Editing a nanobody against a bacterial cytochrome c

The target was cytochrome c from a Chitinophagaceae bacterium.

Target sequence: MRFFYSIAISVVMISCNNSSGKQAGNKINPNIDAAGLYSMHCASCHKCDIDFTGPSLKGAADRWKDPELMYEFIRNPISVIQKDSYAAELQKKYKTVMIPSMLSREEIDAVLDYCNNQ

Starting nanobody, numbered sequentially like the target: EVQLVESGGGLVQPGGSLRLSCAASGRTDSVLYMGWYRQAPGKGRELVAGISVSSGYTGYADSVKGRFTISRDNAKNTLYLQMNSLRPEDTAVYYCAFYARVTVGDGYEVKIYWGQGTLVTVSS

Predicted structure:
Amino acid sequence: MRFFYSIAISVVMISCNNSSGKQAGNKINPNIDAAGLYSMHCASCHKCDIDFTGPSLKGAADRWKDPELMYEFIRNPISVIQKDSYAAELQKKYKTVMIPSMLSREEIDAVLDYCNNQ
Amino acid sequence: EVQLVESGGGLVQPGGSLRLSCAASGRTDSVLYMGWYRQAPGKGRELVAGISVSSGYTGYADSVKGRFTISRDNAKNTLYLQMNSLRPEDTAVYYCAFYARVTVGDGYEVKIYWGQGTLVTVSS
Repeated sequence: MRFFYSIAISVVMISCNNSSGKQAGNKINPNIDAAGLYSMHCASCHKCDIDFTGPSLKGAADRWKDPELMYEFIRNPISVIQKDSYAAELQKKYKTVMIPSMLSREEIDAVLDYCNNQ
Repeated sequence: EVQLVESGGGLVQPGGSLRLSCAASGRTDSVLYMGWYRQAPGKGRELVAGISVSSGYTGYADSVKGRFTISRDNAKNTLYLQMNSLRPEDTAVYYCAFYARVTVGDGYEVKIYWGQGTLVTVSS
């Protein structure tokens, strides 16, 4: 009887996530009143689809090179203006100080999704 | 014009509490938003808590949620920050800030008025 050497070649298929591309879109919490948050926090200075006292909010996330700076800017504009050239350009262009909106990340995502669909 | 005077800072041990006050005087009828900022040595000024005048909506930095409470007394034109469960990383100069609408030509801008700051030191 011949002994067969079974060489089990375990092909570990390492699924590499390509992080050079855009991440999958954020889930939107349907229990968040995005229109209400927009009206309460944003509408006095922003329109969704056109520039006003501040820039239009439609497409705003795509205008930030680093999305994390966008979240920080909305919550604490003064801090980001001191360290980010895009934020500093916005303040120079619109010539006013943005009022902080201390919304959660989830709430910010909901407002921006709302404005993207207007 | 708005003048802001902070008080209530001091030296406190970790786990202790302080209550900051900000007395406002002058033209407060154009104020849109009020906040407490802090600045640790060598760092930028950080917004830790804020309140909207029109909606009463309050917000907090993640580092202080559940420990700090912002409130106001409209009759006294006073803004408060109750700081509980204080930590050494809360050590900073704390500033009161009022965001006000200011007429400029045919439009208006939002201007920030600052207090002088009050030092909070959390150390054992």

All structures and effects on binding were computed with a model rather than measured.

The first variant, I112Y in CDR3, was predicted to be damaging. Tyrosine lay against target I78 and V97, as isoleucine had, but two framework contacts disappeared: binder Y37 with target I78, and binder L47 with target P100. The larger ring may have held the framework away from the target, and the edit was dropped.

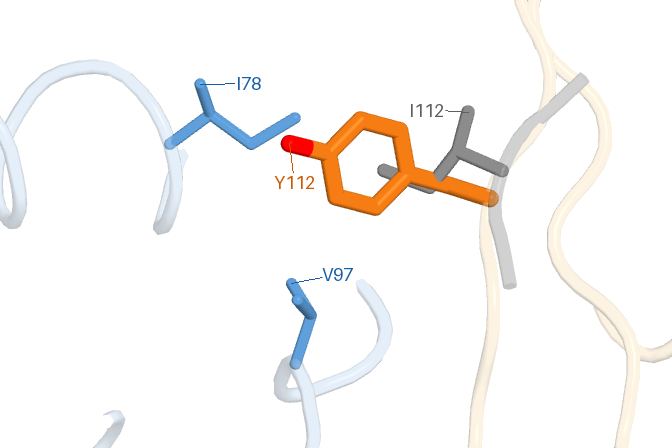
I112Y beside target I78 and V97, with the old side chain in gray, the new one in orange and target residues in blue. Here and below, any dashes link polar atoms that lie close in one sampled model; the text follows the consensus of the predictions, so the two can differ.

Y108H, also in CDR3, gave a predicted gain. The tyrosine had no consistent partner, whereas histidine settled against target T53, although binder V110 lost its contact with target I99. The smaller, more polar ring probably fitted better beside the threonine. This variant became the parent sequence, the base for further edits.

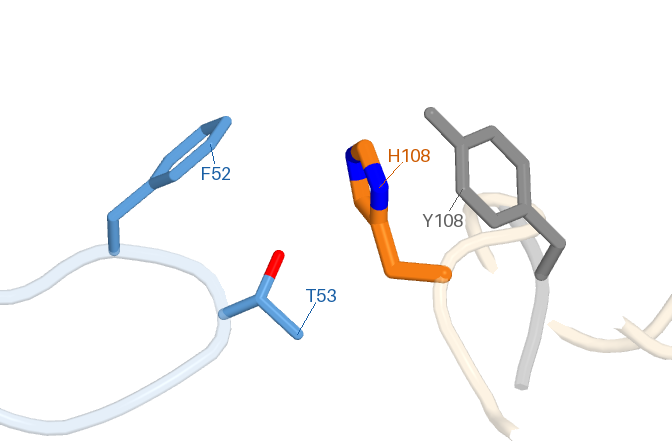
Y108H with target F52 and T53.

Combining Y33K in CDR1, G59P in CDR2, and Y99R and E109K in CDR3 made predicted binding far weaker. No reliable complex emerged, so the new contacts were unknown. Both tyrosines had rested on target I99 and P100, with binder Y99 also reaching target V97. Putting charges against this nonpolar stretch was a plausible cause, though no edit could be blamed alone, and none was kept.

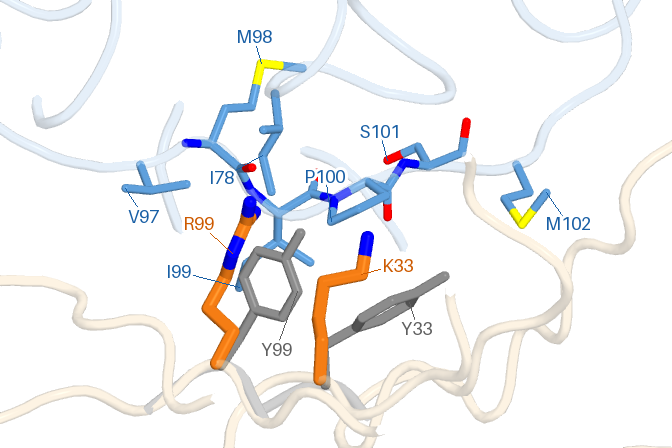
Y99R and Y33K laid onto the parent's pose, with target I78 and V97 through M102.

Predicted affinity fell sharply with L32N in CDR1, G50R and Y57D in CDR2, and Y99H in CDR3. This variant could not be placed confidently either. In the parent, binder L32 had touched target I99, binder Y57 had covered target M40, H41 and L103, and binder Y99 had met target V97, I99 and P100. Smaller, more polar replacements probably gave up that packing, and arginine may have been too bulky for the glycine site. The set was discarded.

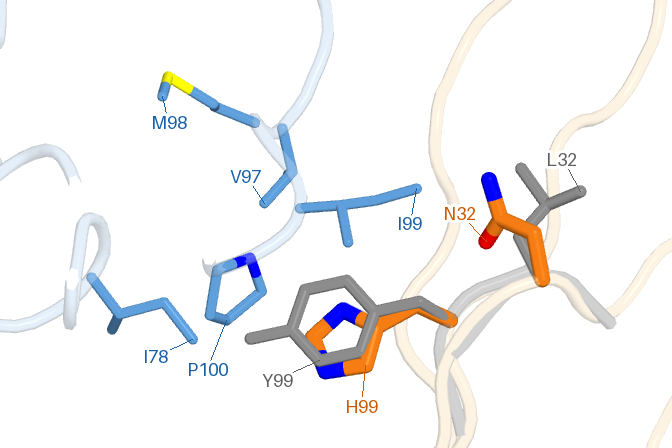
Y99H and L32N laid onto the parent's pose, with target I78 and V97 through P100.

The single CDR3 edit V110L was predicted to be strongly deleterious. Leucine kept the hydrogen bond from its backbone to target T96 and added contact with target I99, but binder H108 came off target T53. The longer side chain may have shifted the loop in this background, although the contacts hardly explained so large a loss. Valine stayed.

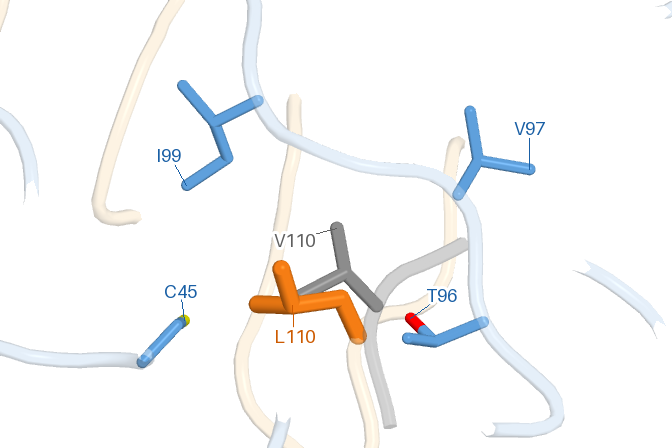
V110L with target C45, T96, V97 and I99.

Y57S in CDR2, together with H108Y, K111Y and I112L in CDR3, produced a large predicted loss. Serine only grazed target M40, where tyrosine had covered M40, H41 and L103, and binder S55 lost M40 too. Restoring tyrosine at 108 loosened the contact with target T53, leucine at 112 kept target I78 but not V97, and position 111 still had no steady partner. Several patches thinned at once, and the parent sequence was retained.

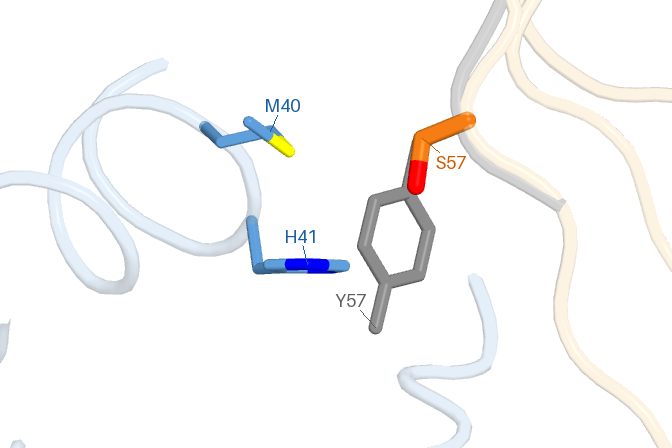
Y57S with target M40 and H41, with the parent binder laid onto the variant's pose.

With L32V in CDR1, predicted binding was weaker. Leucine had packed against target I99, which the shorter valine scarcely reached, and binder H108 lost target T53. Binder R101 gained a hydrogen bond to target S44 and binder V110 regained target I99, but these apparently did not compensate. Reach seemed to matter at position 32, and the edit was not kept.

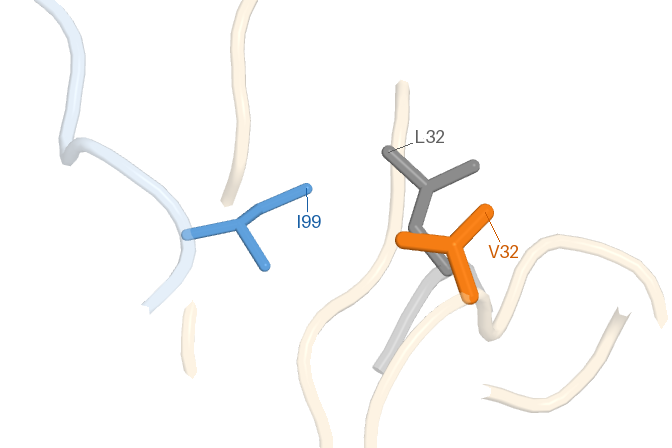
L32V beside target I99.

K111E in CDR3 was predicted to be neutral. Neither lysine nor glutamate made a lasting contact with the target, which probably explained why reversing the charge mattered so little. The parent sequence kept its lysine.

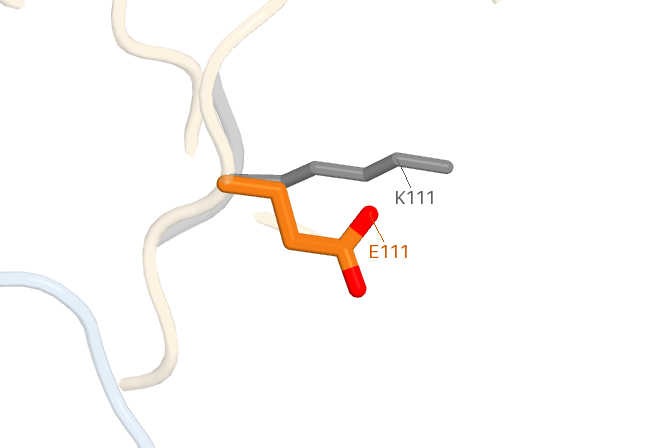
K111E, with no target residue near enough to be drawn.

A variant with Y99V, H108V, E109T and V110W, all in CDR3, was predicted to be severely damaging. It yielded no trustworthy binding geometry. The edits removed the ring lying on target V97, I99 and P100 and the histidine beside target T53, while putting a very large side chain where the binder backbone bonded to target T96. Any of these could have unseated the loop, and all were dropped.

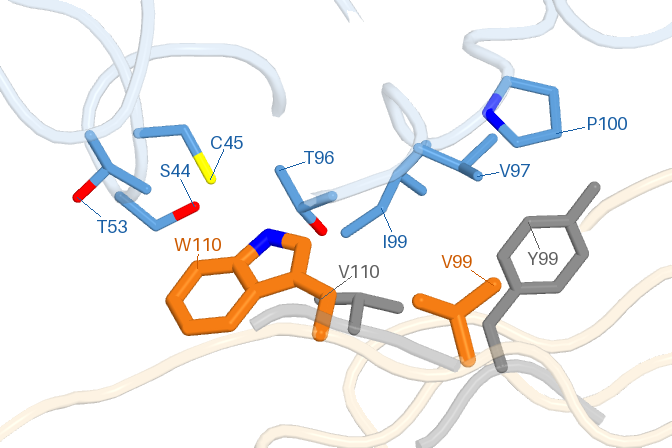
V110W and Y99V with target S44, C45, T53, T96, V97, I99 and P100.

L32F in CDR1, S55A and Y57G in CDR2, and Y99R in CDR3 together lowered predicted affinity greatly. Again the binder could not be positioned with confidence. The original CDR2 residues had both touched target M40, and the other two had both touched target I99. Like every variant that replaced binder Y99, this one was rejected, which suggested that the ring mattered, though it was never edited alone.

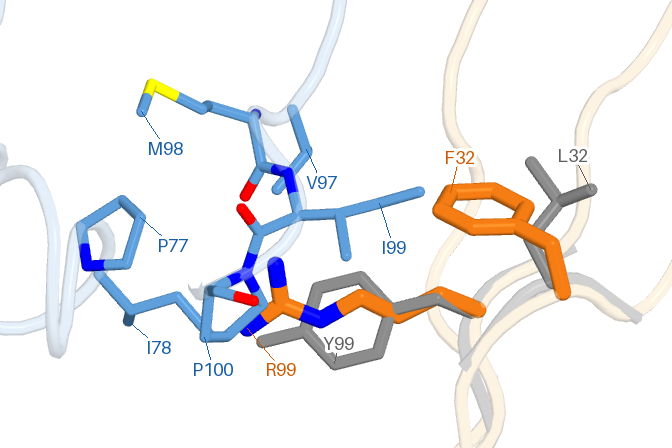
Y99R and L32F laid onto the parent's pose, with target P77, I78 and V97 through P100.

On its own, I112L in CDR3 was predicted to be tolerated, with essentially no change. Leucine held target I78 and let go of V97, while binder V110 picked up target I99. This suggested that I112L had not been the main problem in the earlier combination containing Y57S. It was not carried forward.

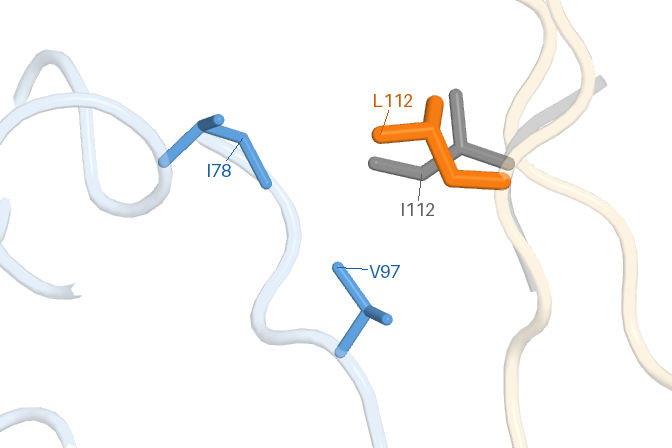
I112L with target I78 and V97.

Predicted affinity rose with L32M in CDR1, G59Q in CDR2, and T103E and E109R in CDR3. Glycine had only brushed target M102, but glutamine hydrogen bonded to the backbone of target P100 and M102 and lay against S101 and M102. A side-chain amide suits exposed backbone because it can both donate and accept hydrogen bonds. Arginine packed along target K95 and T96, which glutamate had hardly touched, perhaps using its long aliphatic stem despite the nearby positive charge.

Methionine preserved the contact with target I99, and binder position 103 remained without a steady partner. Elsewhere, binder H108 gained packing against target F52 and hydrogen bonds to target T53 through both backbone and side chain, while binder S55 lost target M40. No edit was isolated, so the credit belonged to the group, and all four entered the parent sequence.

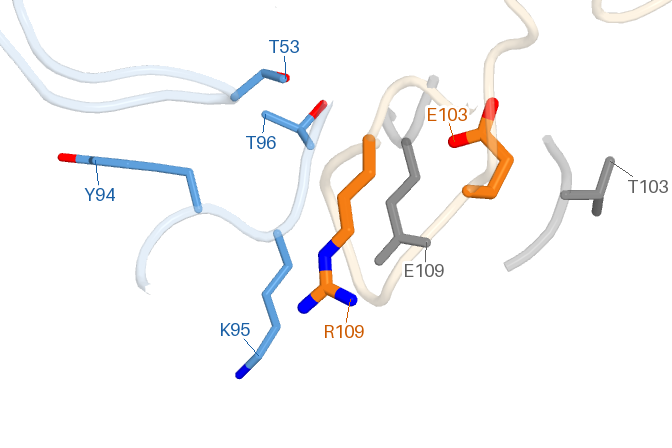
E109R and T103E with target T53, Y94, K95 and T96.

The reversions M32L, Q59G and R109E, combined with Y57S in CDR2, were predicted to be highly deleterious. Leucine still met target I99, but glycine lost the bonds to target P100 and M102, glutamate lost target K95, and serine left target M40 and H41 uncovered. Binder H108 also lost its hydrogen bonds to target T53. Both variants containing Y57S had thus fared badly, though always alongside other edits. The parent sequence stood.

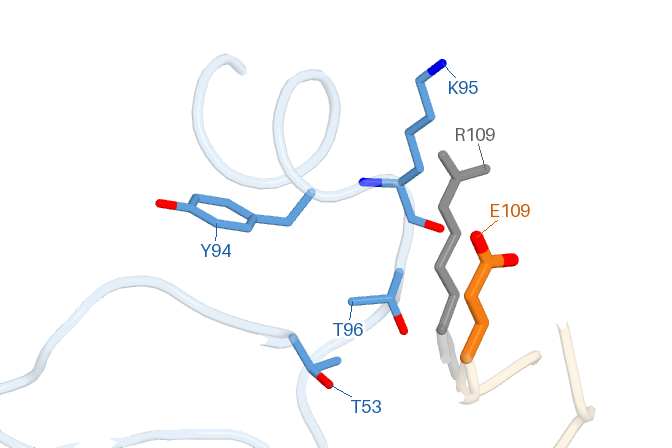
R109E with target T53, Y94, K95 and T96.

V110L in CDR3, repeated on the newer parent sequence, was predicted to be neutral. Leucine kept the backbone hydrogen bond to target T96 but exchanged valine's packing and backbone pairing with target V97 for contact with target I99. Binder M32 lost target I99, and binder Y99 lost target P100. This time binder H108 stayed on target T53, so a better anchored loop may have absorbed the extra bulk. Valine was retained.

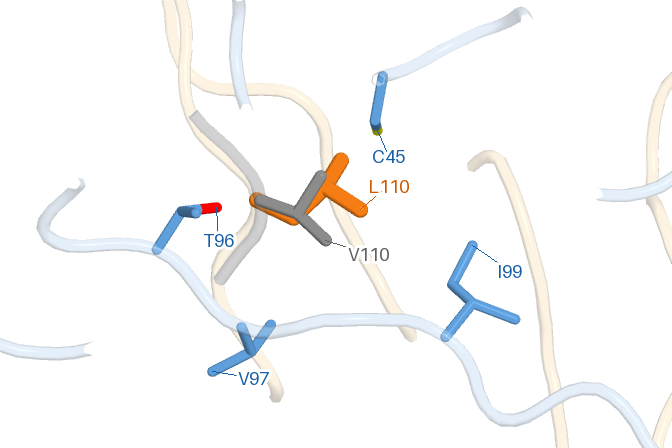
V110L with target C45, T96, V97 and I99.

I112D in CDR3 was predicted to be beneficial. In this parent, isoleucine packed only against target V97, and aspartate did the same. Elsewhere, binder framework residue D62 formed a salt bridge with target R75 and binder V110 gained target I99, while binder Y99 lost target P100. The local contacts did not explain the gain, though a smaller residue may have let the binder settle differently. The edit joined the parent sequence.

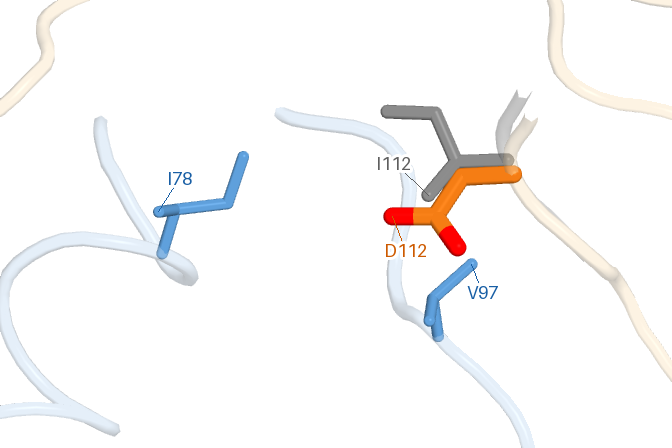
I112D with target I78 and V97.

Y33F in CDR1 left predicted binding about the same. Phenylalanine kept target I99 and added P100, which binder Y99 also regained. Against that, binder Q59 lost its hydrogen bond to target P100 and its contact with S101, and the salt bridge to target R75 disappeared. The hydroxyl seemed dispensable, but the edit was not adopted.

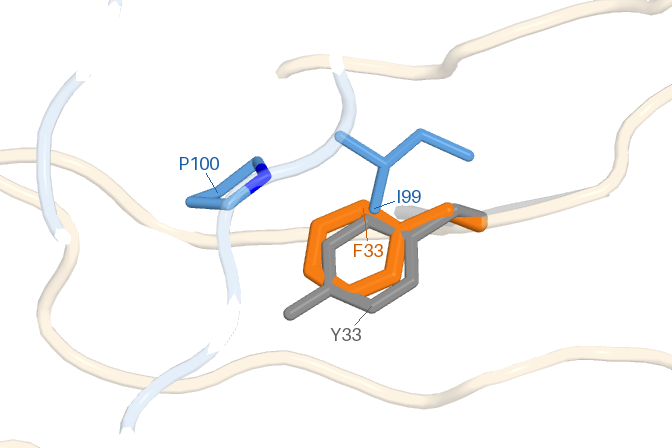
Y33F with target I99 and P100.

The best design overall carried L32M, G59Q, T103E, Y108H, E109R and I112D. Its predicted binding was far stronger than that of the starting nanobody, and its interface was modelled with confidence.

Final sequence: EVQLVESGGGLVQPGGSLRLSCAASGRTDSVMYMGWYRQAPGKGRELVAGISVSSGYTQYADSVKGRFTISRDNAKNTLYLQMNSLRPEDTAVYYCAFYARVEVGDGHRVKDYWGQGTLVTVSS

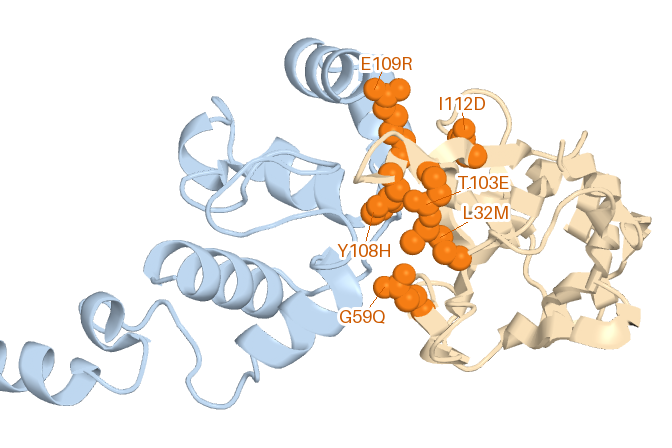
The final complex, with the target in pale blue, the binder in pale orange and side chains that differ from the start as orange spheres.

The predictions favored nonpolar cover for the target's V97 to P100 stretch: aromatic rings at binder positions 33 and 99, leucine or methionine at 32, and valine at 110, whose backbone bonded to target T96 and V97. Around that center, binder Y57 covered target M40 and H41, framework Y37 and W114 met target I78, and framework L47 met target P100 and M102. The favored polar residues were histidine at binder 108, beside target F52 and T53, and aspartate at 112. Glutamine at 59, bonding to the target backbone, and arginine at 109, along target K95 and T96, were supported only as part of a group.

The predictions disfavored tyrosine at binder 112, shortening 32 to valine, and combinations that removed the rings at 33, 57 or 99. Leucine at 110 was neutral at best and, depending on the surrounding sequence, could bring a large predicted loss.